Reading a nanobody interface with YbaQ

The design here is a nanobody directed at YbaQ, a putative bacterial helix-turn-helix transcriptional regulator. All structures are computed, and every change in binding reflects a model's assessment of the interface rather than a measurement.

Target: MTAYIPPKHPGAILLEKFLIPLGITQLVLSKDVNIPLRRINEICRGKRSMTPETAFRLAIYFQMSPEVWLVMQHRYELELIKQKDAVRLKREVRPFSGVIGDIAACYQ

Starting nanobody: EVQLVESGGGLVQAGGSLRLSCVASGINISTHAMAWYRQPPGNERDWVATIAGSRLRYADSVKGRFTVSRDNAKNTLYLQMNSLEPEDTATYYCWDFRYAIWGQGTLVTVSS

Predicted structure:
Amino acid sequence: MTAYIPPKHPGAILLEKFLIPLGITQLVLSKDVNIPLRRINEICRGKRSMTPETAFRLAIYFQMSPEVWLVMQHRYELELIKQKDAVRLKREVRPFSGVIGDIAACYQ
Amino acid sequence: EVQLVESGGGLVQAGGSLRLSCVASGINISTHAMAWYRQPPGNERDWVATIAGSRLRYADSVKGRFTVSRDNAKNTLYLQMNSLEPEDTATYYCWDFRYAIWGQGTLVTVSS
């Protein structure tokens, strides 16, 4: 059996790939981005989603694109749905039965 | 087309030294925070060293043995690894914090 690897929450990436290597404590981050420490901690522990505002504040702080954080958040959430709800959702949603404008001609 | 390309890995005996290089293209890394990570066989990628401005930081396991540095004229990040131990065996990756990108990695094998 192939081992399952759970998707990584963007808060874990923030902690492991940014804060620890740069020597930034969660308290310092909290003060510098003006987000309450509890919220930073919950994000880093994977208990709270990154909102667009949080992503923007982090992007200003790290001088990077805010989309990096949002893409990570959305990918995490979609992977959770795939793992937890995909079978149920496939039963609840009937695929469109028609051809969407002969998509092959548009694609190729 | 932003790329980081690591090189300098190889097989070395315990106690030996290697110097890893990470050449950046498509970006100027002179003002960027950069780091080295390593992935031992079958394990997660672990932080090794960071350079940010004049600040240098090291994981406890490599302090005193490894030195990170940068040559801005060559747009290159270096990792000087001394007193190598078998536990240092890993694929070493270069990381740029601003673009959140990795290189392809360079393998270091330390034999006892």

Residues are numbered sequentially along each chain, not by an antibody scheme. The nanobody sits against a helical stretch of YbaQ, with framework residues Tyr37 and Trp47 on the target's Lys17 and Pro21. From CDR2, Thr50, Arg55 and Arg57 hydrogen-bond to the target backbone between Ile20 and Leu22. From CDR3, Trp95 and Phe97 cover the target's Phe18, while Arg98 and Ala100 reach its Gln63 and Val68.

All substitutions are in the nanobody. Each mutant is made from the running best, initially the starting design, and compared with it.

Problem: Do R55L and R57S damage binding? Arg55 hydrogen-bonds to the backbone of the target's Leu22. Arg57 bonds to the backbone of its Ile20 and Pro21 and lies against Leu22 and Gly23.

Solution: They do; predicted binding suffers badly, and the model cannot place the mutant reliably. Backbone carbonyls at a helix end welcome positively charged donors. Leucine offers no such donor, and serine is probably too short.

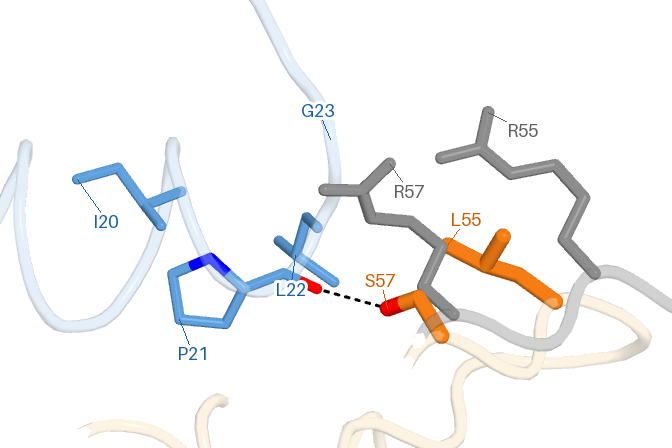
R57S and R55L beside target Ile20, Pro21, Leu22 and Gly23, with old side chains gray, new ones orange and target residues blue. These views use one predicted model apiece and draw its polar contacts as dashes; only those that persist from model to model count as bonds in the text.

Problem: What is the binding outcome of N28A with F97A? Asn28, in CDR1, has no lasting target contact, while Phe97 rests on the target's Phe18, Pro21 and Leu22.

Solution: Predicted binding is severely impaired, with no dependable pose. The likelier cause is Ala97, whose methyl group would leave much of that hydrophobic patch uncovered.

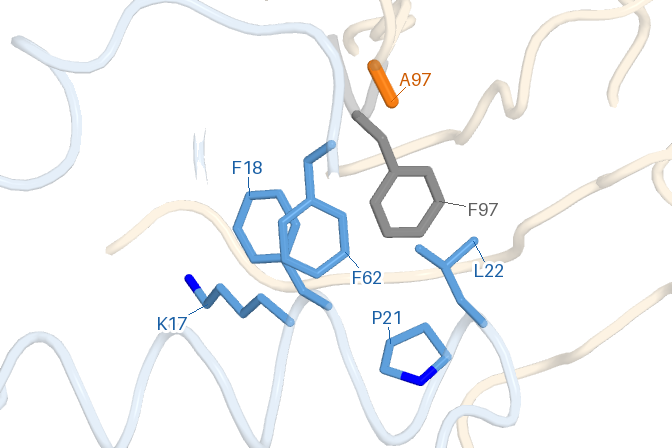
F97A near target Phe18, Pro21 and Leu22.

Problem: Do T50M and R57F leave binding intact? Thr50 touches the target's Pro21 and hydrogen-bonds to its backbone, which Arg57 also engages.

Solution: No, modelled binding falls sharply and the placement becomes uncertain. Neither new side chain can donate a hydrogen bond, and added hydrophobic bulk seems a poor trade here.

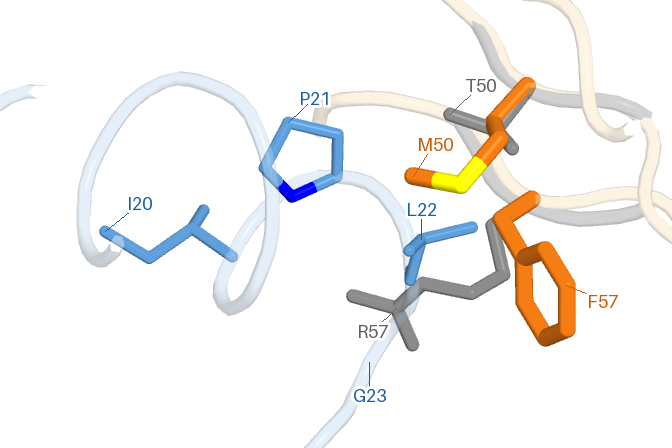
R57F and T50M, overlaid on the earlier design's pose, near target Ile20 to Gly23.

Problem: Would W95E and R98T compromise the hold on the target? Trp95 leans on the target's Phe18, and Arg98 hydrogen-bonds to both the backbone and side chain of its Gln63.

Solution: Yes, the predicted hold weakens, and no clear pose emerges. Glutamate puts a charge beside an aromatic ring, and threonine lacks arginine's reach. Either could be responsible.

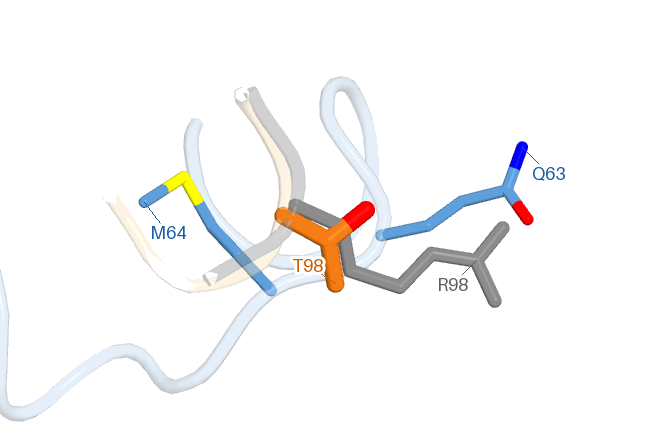
R98T, overlaid on the earlier design's pose, near target Gln63 and Met64.

Problem: Are F97Y and R98F favourable for binding? Phe97 covers the target's Phe18, Pro21 and Leu22, and Arg98 holds its Gln63.

Solution: No, they are predicted to be very unfavourable, leaving the docking unresolved. Tyrosine may push a hydroxyl into a greasy patch, while phenylalanine cannot supply Arg98's hydrogen bonds.

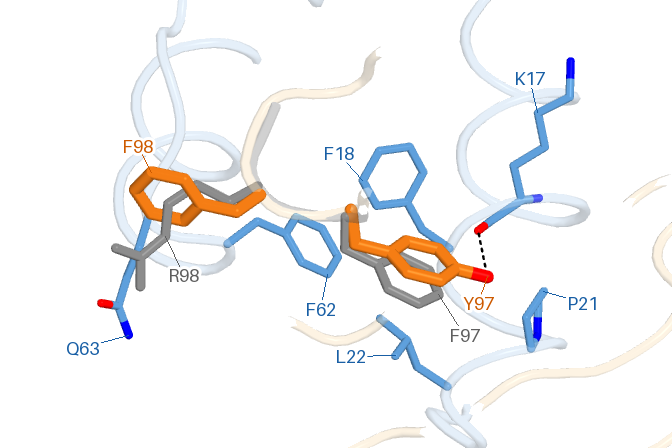
F97Y and R98F near target Phe18, Pro21, Leu22, Phe62 and Gln63.

Problem: Are T31N and F97I tolerated without loss of affinity? Thr31 makes no steady contact, whereas Phe97 sits on the target's Phe18, Pro21 and Leu22.

Solution: Yes, predicted affinity is about unchanged, though the starting design stays the running best. Asn31 also makes no steady contact, and Ile97 covers the same three residues, suggesting that this position needs hydrophobic bulk but not a ring. Nearby, Tyr37 moves its hydrogen bond from the target's Lys17 backbone to that of Glu16, Trp95 bonds to the Lys17 backbone, and Trp47 reaches Ile20.

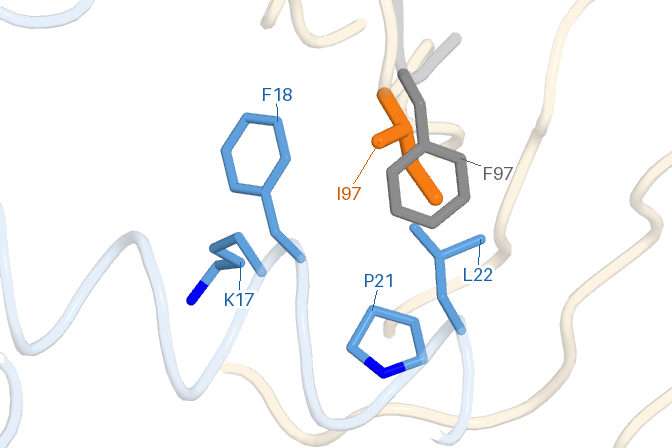
F97I near target Phe18, Pro21 and Leu22.

Problem: Do H32N, F97M and A100M damage binding? His32 has no regular contact, Phe97 covers the target's Phe18, Pro21 and Leu22, and Ala100 touches only its Val68.

Solution: They don't; predicted binding improves, and this mutant becomes the running best. Met100 spreads across the target's Phe18, Met64, Val68 and Met72, Met97 keeps Pro21 and Leu22, and Asn32 makes no steady contact. Tyr37, Trp47 and Trp95 shift as in the previous mutant, while Trp95 leaves Phe18 and Arg98 loses its bond to the Gln63 backbone. Filling a hydrophobic surface that alanine hardly reached is a plausible explanation, but the three substitutions share the credit.

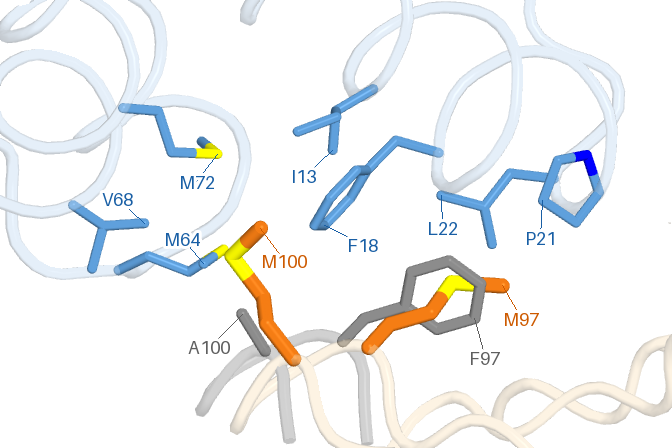
F97M and A100M near target Phe18, Pro21, Leu22, Met64, Val68 and Met72.

Problem: How does binding respond to R57S with M97F? Arg57 still bonds to the backbone of the target's Ile20 and Pro21, and Met97 lies on its Pro21 and Leu22.

Solution: Computed binding is greatly impaired, without a trustworthy pose. Phe97 was compatible with docking in the starting design, so suspicion falls on losing Arg57, though the returning ring may contribute.

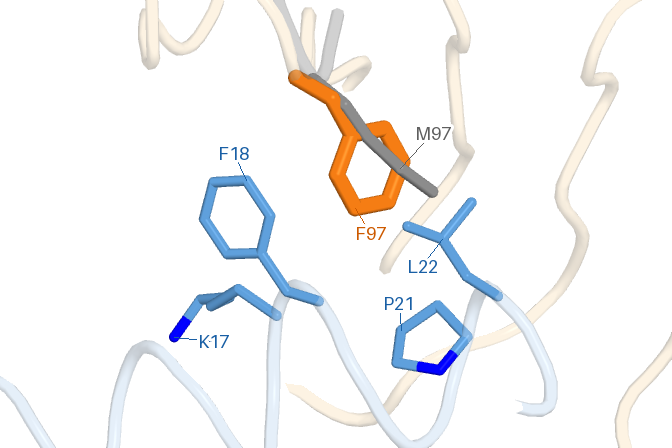
M97F near target Phe18, Pro21 and Leu22.

Problem: Do N32H, M97A and M100A leave binding intact? Asn32 has no stable contact. Met97 touches the target's Pro21 and Leu22, and Met100 its Phe18, Met64, Val68 and Met72.

Solution: No, predicted binding drops steeply, and the model finds no convincing placement. The mutant amounts to the starting design with F97A alone, which strengthens the case that alanine is too small at 97.

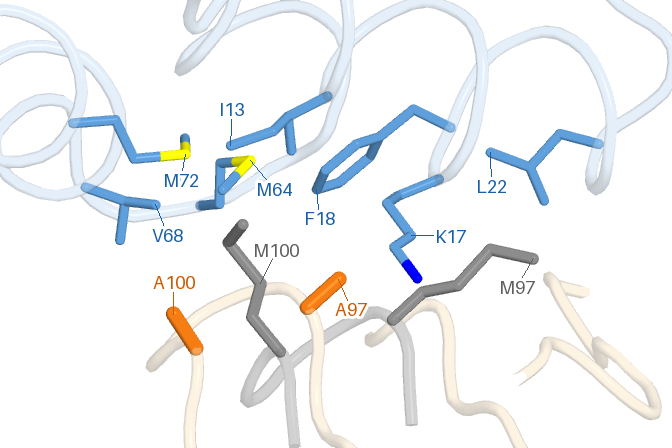
M100A and M97A near target Phe18, Leu22, Met64, Val68 and Met72.

Problem: Would R57H and M97W compromise the hold? Arg57 grips the target backbone at Ile20 and Pro21, and Met97 sits against Pro21 and Leu22.

Solution: Yes, the expected hold is far weaker and the pose is in doubt. Histidine is shorter than arginine and mostly uncharged, and tryptophan may be too large for the space at 97.

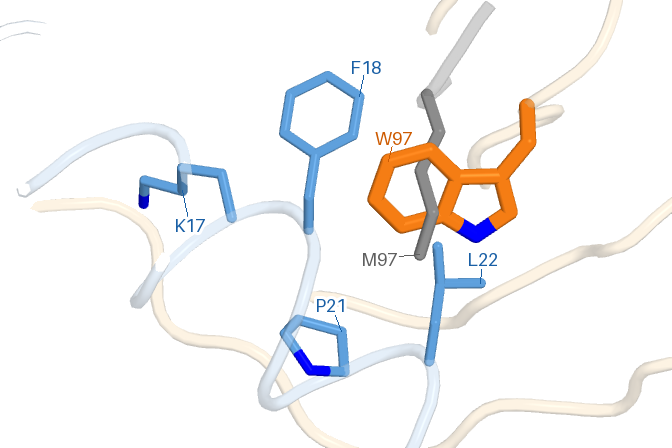
M97W near target Phe18, Pro21 and Leu22.

Problem: Would you call A33F, T50K and M100G favourable? Ala33 just grazes the target's Leu22, Thr50 bonds to its Pro21 backbone, and Met100 covers the surface around its Val68.

Solution: No, the prediction is strongly unfavourable, with no settled pose. Glycine gives up the side-chain packing at 100, and the larger residues at 33 and 50 may crowd the helix. These effects cannot be separated.

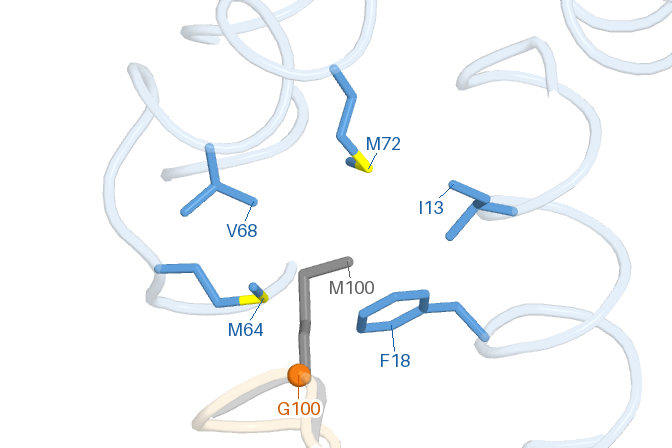
M100G, overlaid on the earlier design's pose, near target Phe18, Met64, Val68 and Met72.

Problem: Are T50E and R55V tolerated without loss of affinity? Thr50 packs against and bonds to the target's Pro21, while Arg55 now only brushes its Leu22.

Solution: No, much of the predicted affinity is lost, and the docking is unreliable. With Arg55 so lightly engaged, Glu50 is the likelier culprit, since it replaces a small donor with a negative charge near a backbone carbonyl.

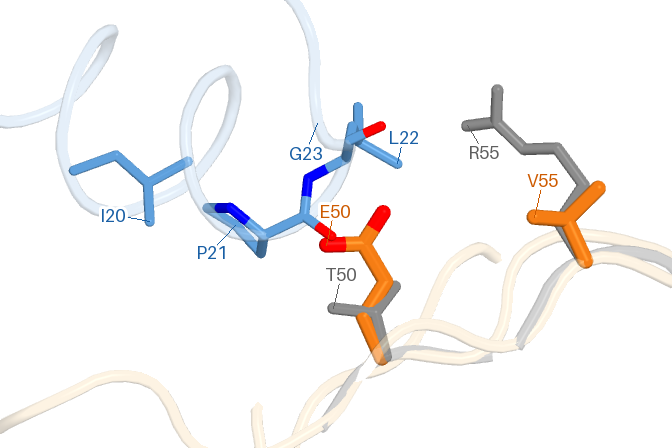
T50E and R55V, overlaid on the earlier design's pose, near target Ile20 to Gly23.

Problem: Do M97F, Y99N and M100A damage binding? Met97 touches the target's Pro21 and Leu22, Tyr99 has no persistent contact, and Met100 spans the target's Phe18, Met64, Val68 and Met72.

Solution: They do; modelled binding suffers heavily. Phe97 regains Phe18, but Ala100 only skims Met64 and Val68, and Asn99 makes no steady contact. Trp95 lets go of the target's Lys17, and Tyr37 returns to that residue's backbone. New links, a salt bridge from the nanobody's Glu44 to the target's Lys8 and a backbone bond from its Arg45 to Lys17, apparently cannot make up for the lost packing.

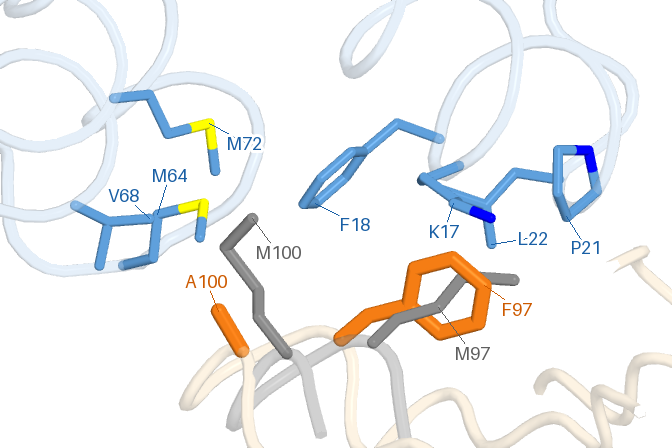
M97F and M100A near target Phe18, Pro21, Leu22, Met64 and Val68.

Problem: What becomes of binding with N32H, M97F and Y99N? Of the old residues, only Met97 steadily touches the target, at Pro21 and Leu22.

Solution: Predicted binding is much impaired, even with Met100 present. Phe97 again covers Phe18, Pro21 and Leu22, His32 and Asn99 make no lasting contact, and Trp95 again loses Lys17. The ring at 97 may displace Trp95, or Tyr99 may support the loop's shape. The contacts alone do not explain so large a drop.

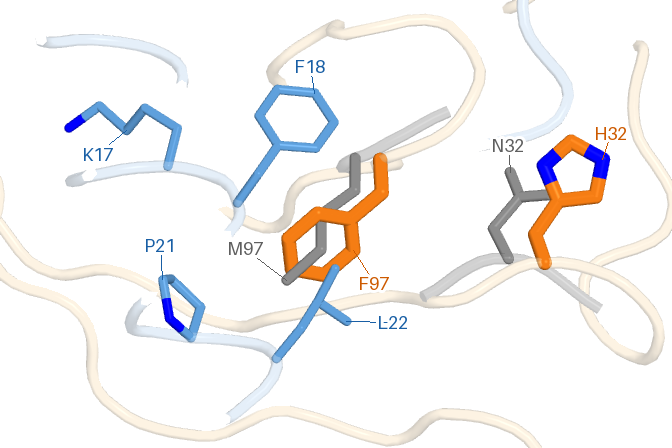
M97F and N32H, with target Lys17, Phe18, Pro21 and Leu22.

Problem: Do T50M and R57V leave binding intact? Thr50 and Arg57 both hydrogen-bond to the target's Pro21 backbone, and Arg57 also to that of Ile20.

Solution: No, computed binding is far poorer, with no credible pose. As with the earlier methionine and phenylalanine pair, nonpolar side chains probably leave these carbonyls without partners.

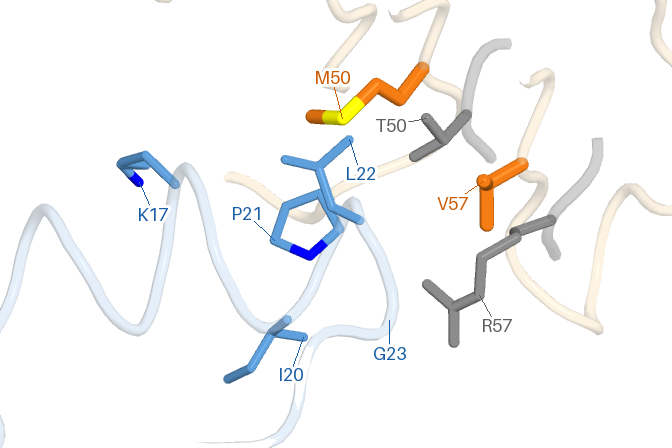
R57V and T50M near target Ile20, Pro21, Leu22 and Gly23.

Problem: Would A33M and W95F compromise the hold? Ala33 scarcely reaches the target's Leu22, and Trp95 lies against its Lys17 and bonds to that residue's backbone.

Solution: Unlikely; the hold is predicted to tighten, and this mutant becomes the running best. Met33 settles on the target's Leu22 and Phe62. Phe95 stays against Lys17 without the hydrogen bond, and Arg98 gains packing on Gln63. Tyr37 loses its bond to the target's Glu16, Trp47 leaves Ile20, and Met97 leaves Pro21. The extra hydrophobic coverage from Met33 may outweigh those losses, although neither substitution is tested alone.

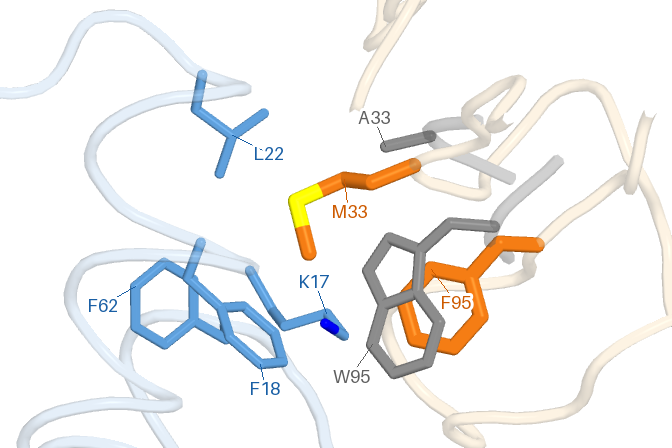
W95F and A33M near target Lys17, Phe18, Leu22 and Phe62.

Problem: Are M33V, T50I and R98H favourable changes? Met33 covers the target's Leu22 and Phe62, and Thr50 bonds to its Pro21 backbone. Arg98 now bonds to the Phe62 backbone and touches Gln63 and Met64.

Solution: No, they are predicted to be highly unfavourable. Val33 loses Phe62 and hardly meets Leu22, while Ile50 touches Pro21 and Leu22 but forms no hydrogen bond. His98 bonds to the backbone of Phe62 and Gln63 but leaves Met64, and Tyr37 regains its bond to Lys17. The shorter reach at 33 and the missing hydroxyl at 50 are plausible causes.

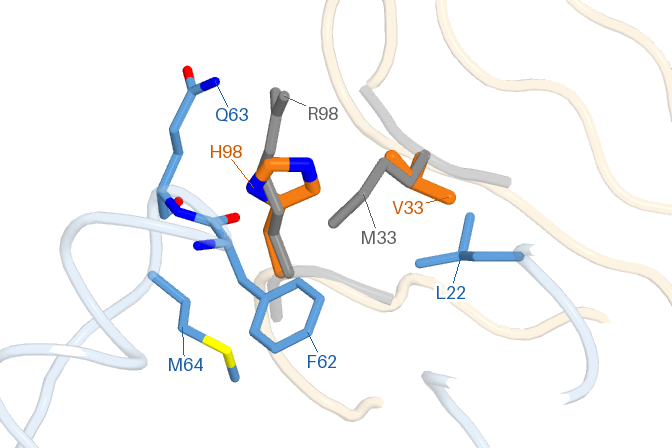
R98H and M33V near target Leu22, Phe62, Gln63 and Met64.

Problem: Are R57K and F95M tolerated without loss of affinity? Arg57 bonds to the target backbone at Ile20 and Pro21 and rests on Leu22 and Gly23. Phe95 lies against the target's Lys17.

Solution: No, predicted affinity declines. Lys57 keeps the packing but loses the hydrogen bonds, and Met95 is left at the fringe of Lys17. Positive charge alone seems unable to replace arginine's forked group of donors, though the lost ring at 95 may also matter.

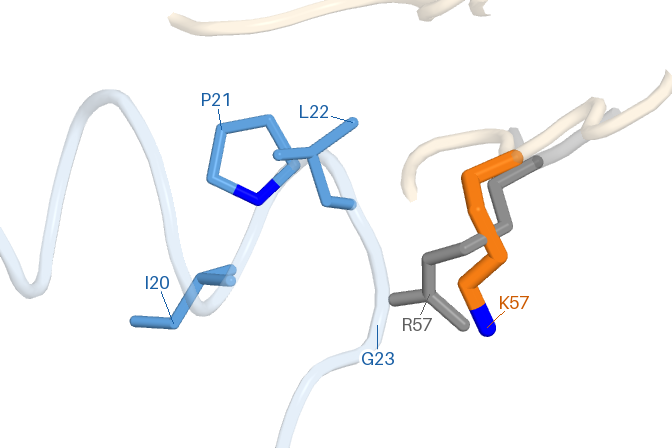
R57K near target Ile20, Pro21, Leu22 and Gly23.

The best design overall carries H32N, A33M, W95F, F97M and A100M. It is predicted to bind far better than the starting design, with moderate confidence in the modelled interface.

Final nanobody: EVQLVESGGGLVQAGGSLRLSCVASGINISTNMMAWYRQPPGNERDWVATIAGSRLRYADSVKGRFTVSRDNAKNTLYLQMNSLEPEDTATYYCFDMRYMIWGQGTLVTVSS

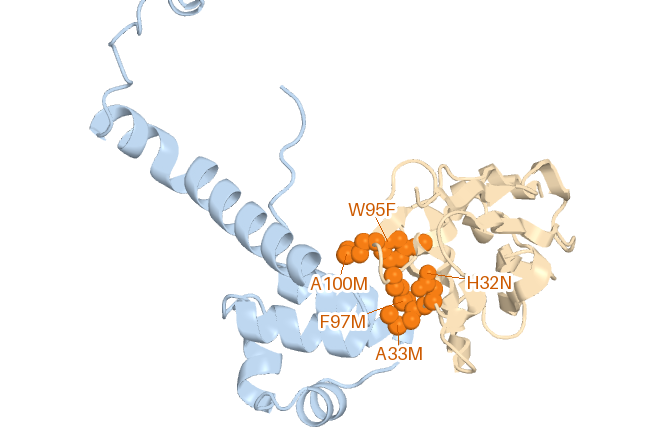
The final complex, with the target pale blue, the nanobody pale orange and side chains that differ from the start shown as orange spheres.

So what does YbaQ want from a binder? At the helix end around its Ile20 and Pro21, the predictions favor hydrogen-bond donors: a small hydroxyl-bearing threonine at nanobody position 50 and arginine at 57. Every mutant that replaces either fares worse, though always alongside other substitutions. Arg55 adds a less consistent bond to the target's Leu22, and Arg98 supplies a long donor near its Phe62 and Gln63.

Across the hydrophobic face, the predictions favor flexible nonpolar side chains. In the final design, Met33 covers the target's Leu22 and Phe62, Met97 its Phe18 and Leu22, and Met100 its Ile13, Phe18, Val68 and Met72. Aromatic residues complete the interface, with the nanobody's Tyr37, Phe95 and Trp102 against the target's Lys17, and Trp47 against Pro21.

The predictions argue against nonpolar or long charged replacements at 50, replacing arginine at 57, and glutamate at 95. They also disfavor shrinking 33, 97 or 100, or returning a ring to 97 once the methionines are in place. Since these substitutions come in combinations, each preference is an inference.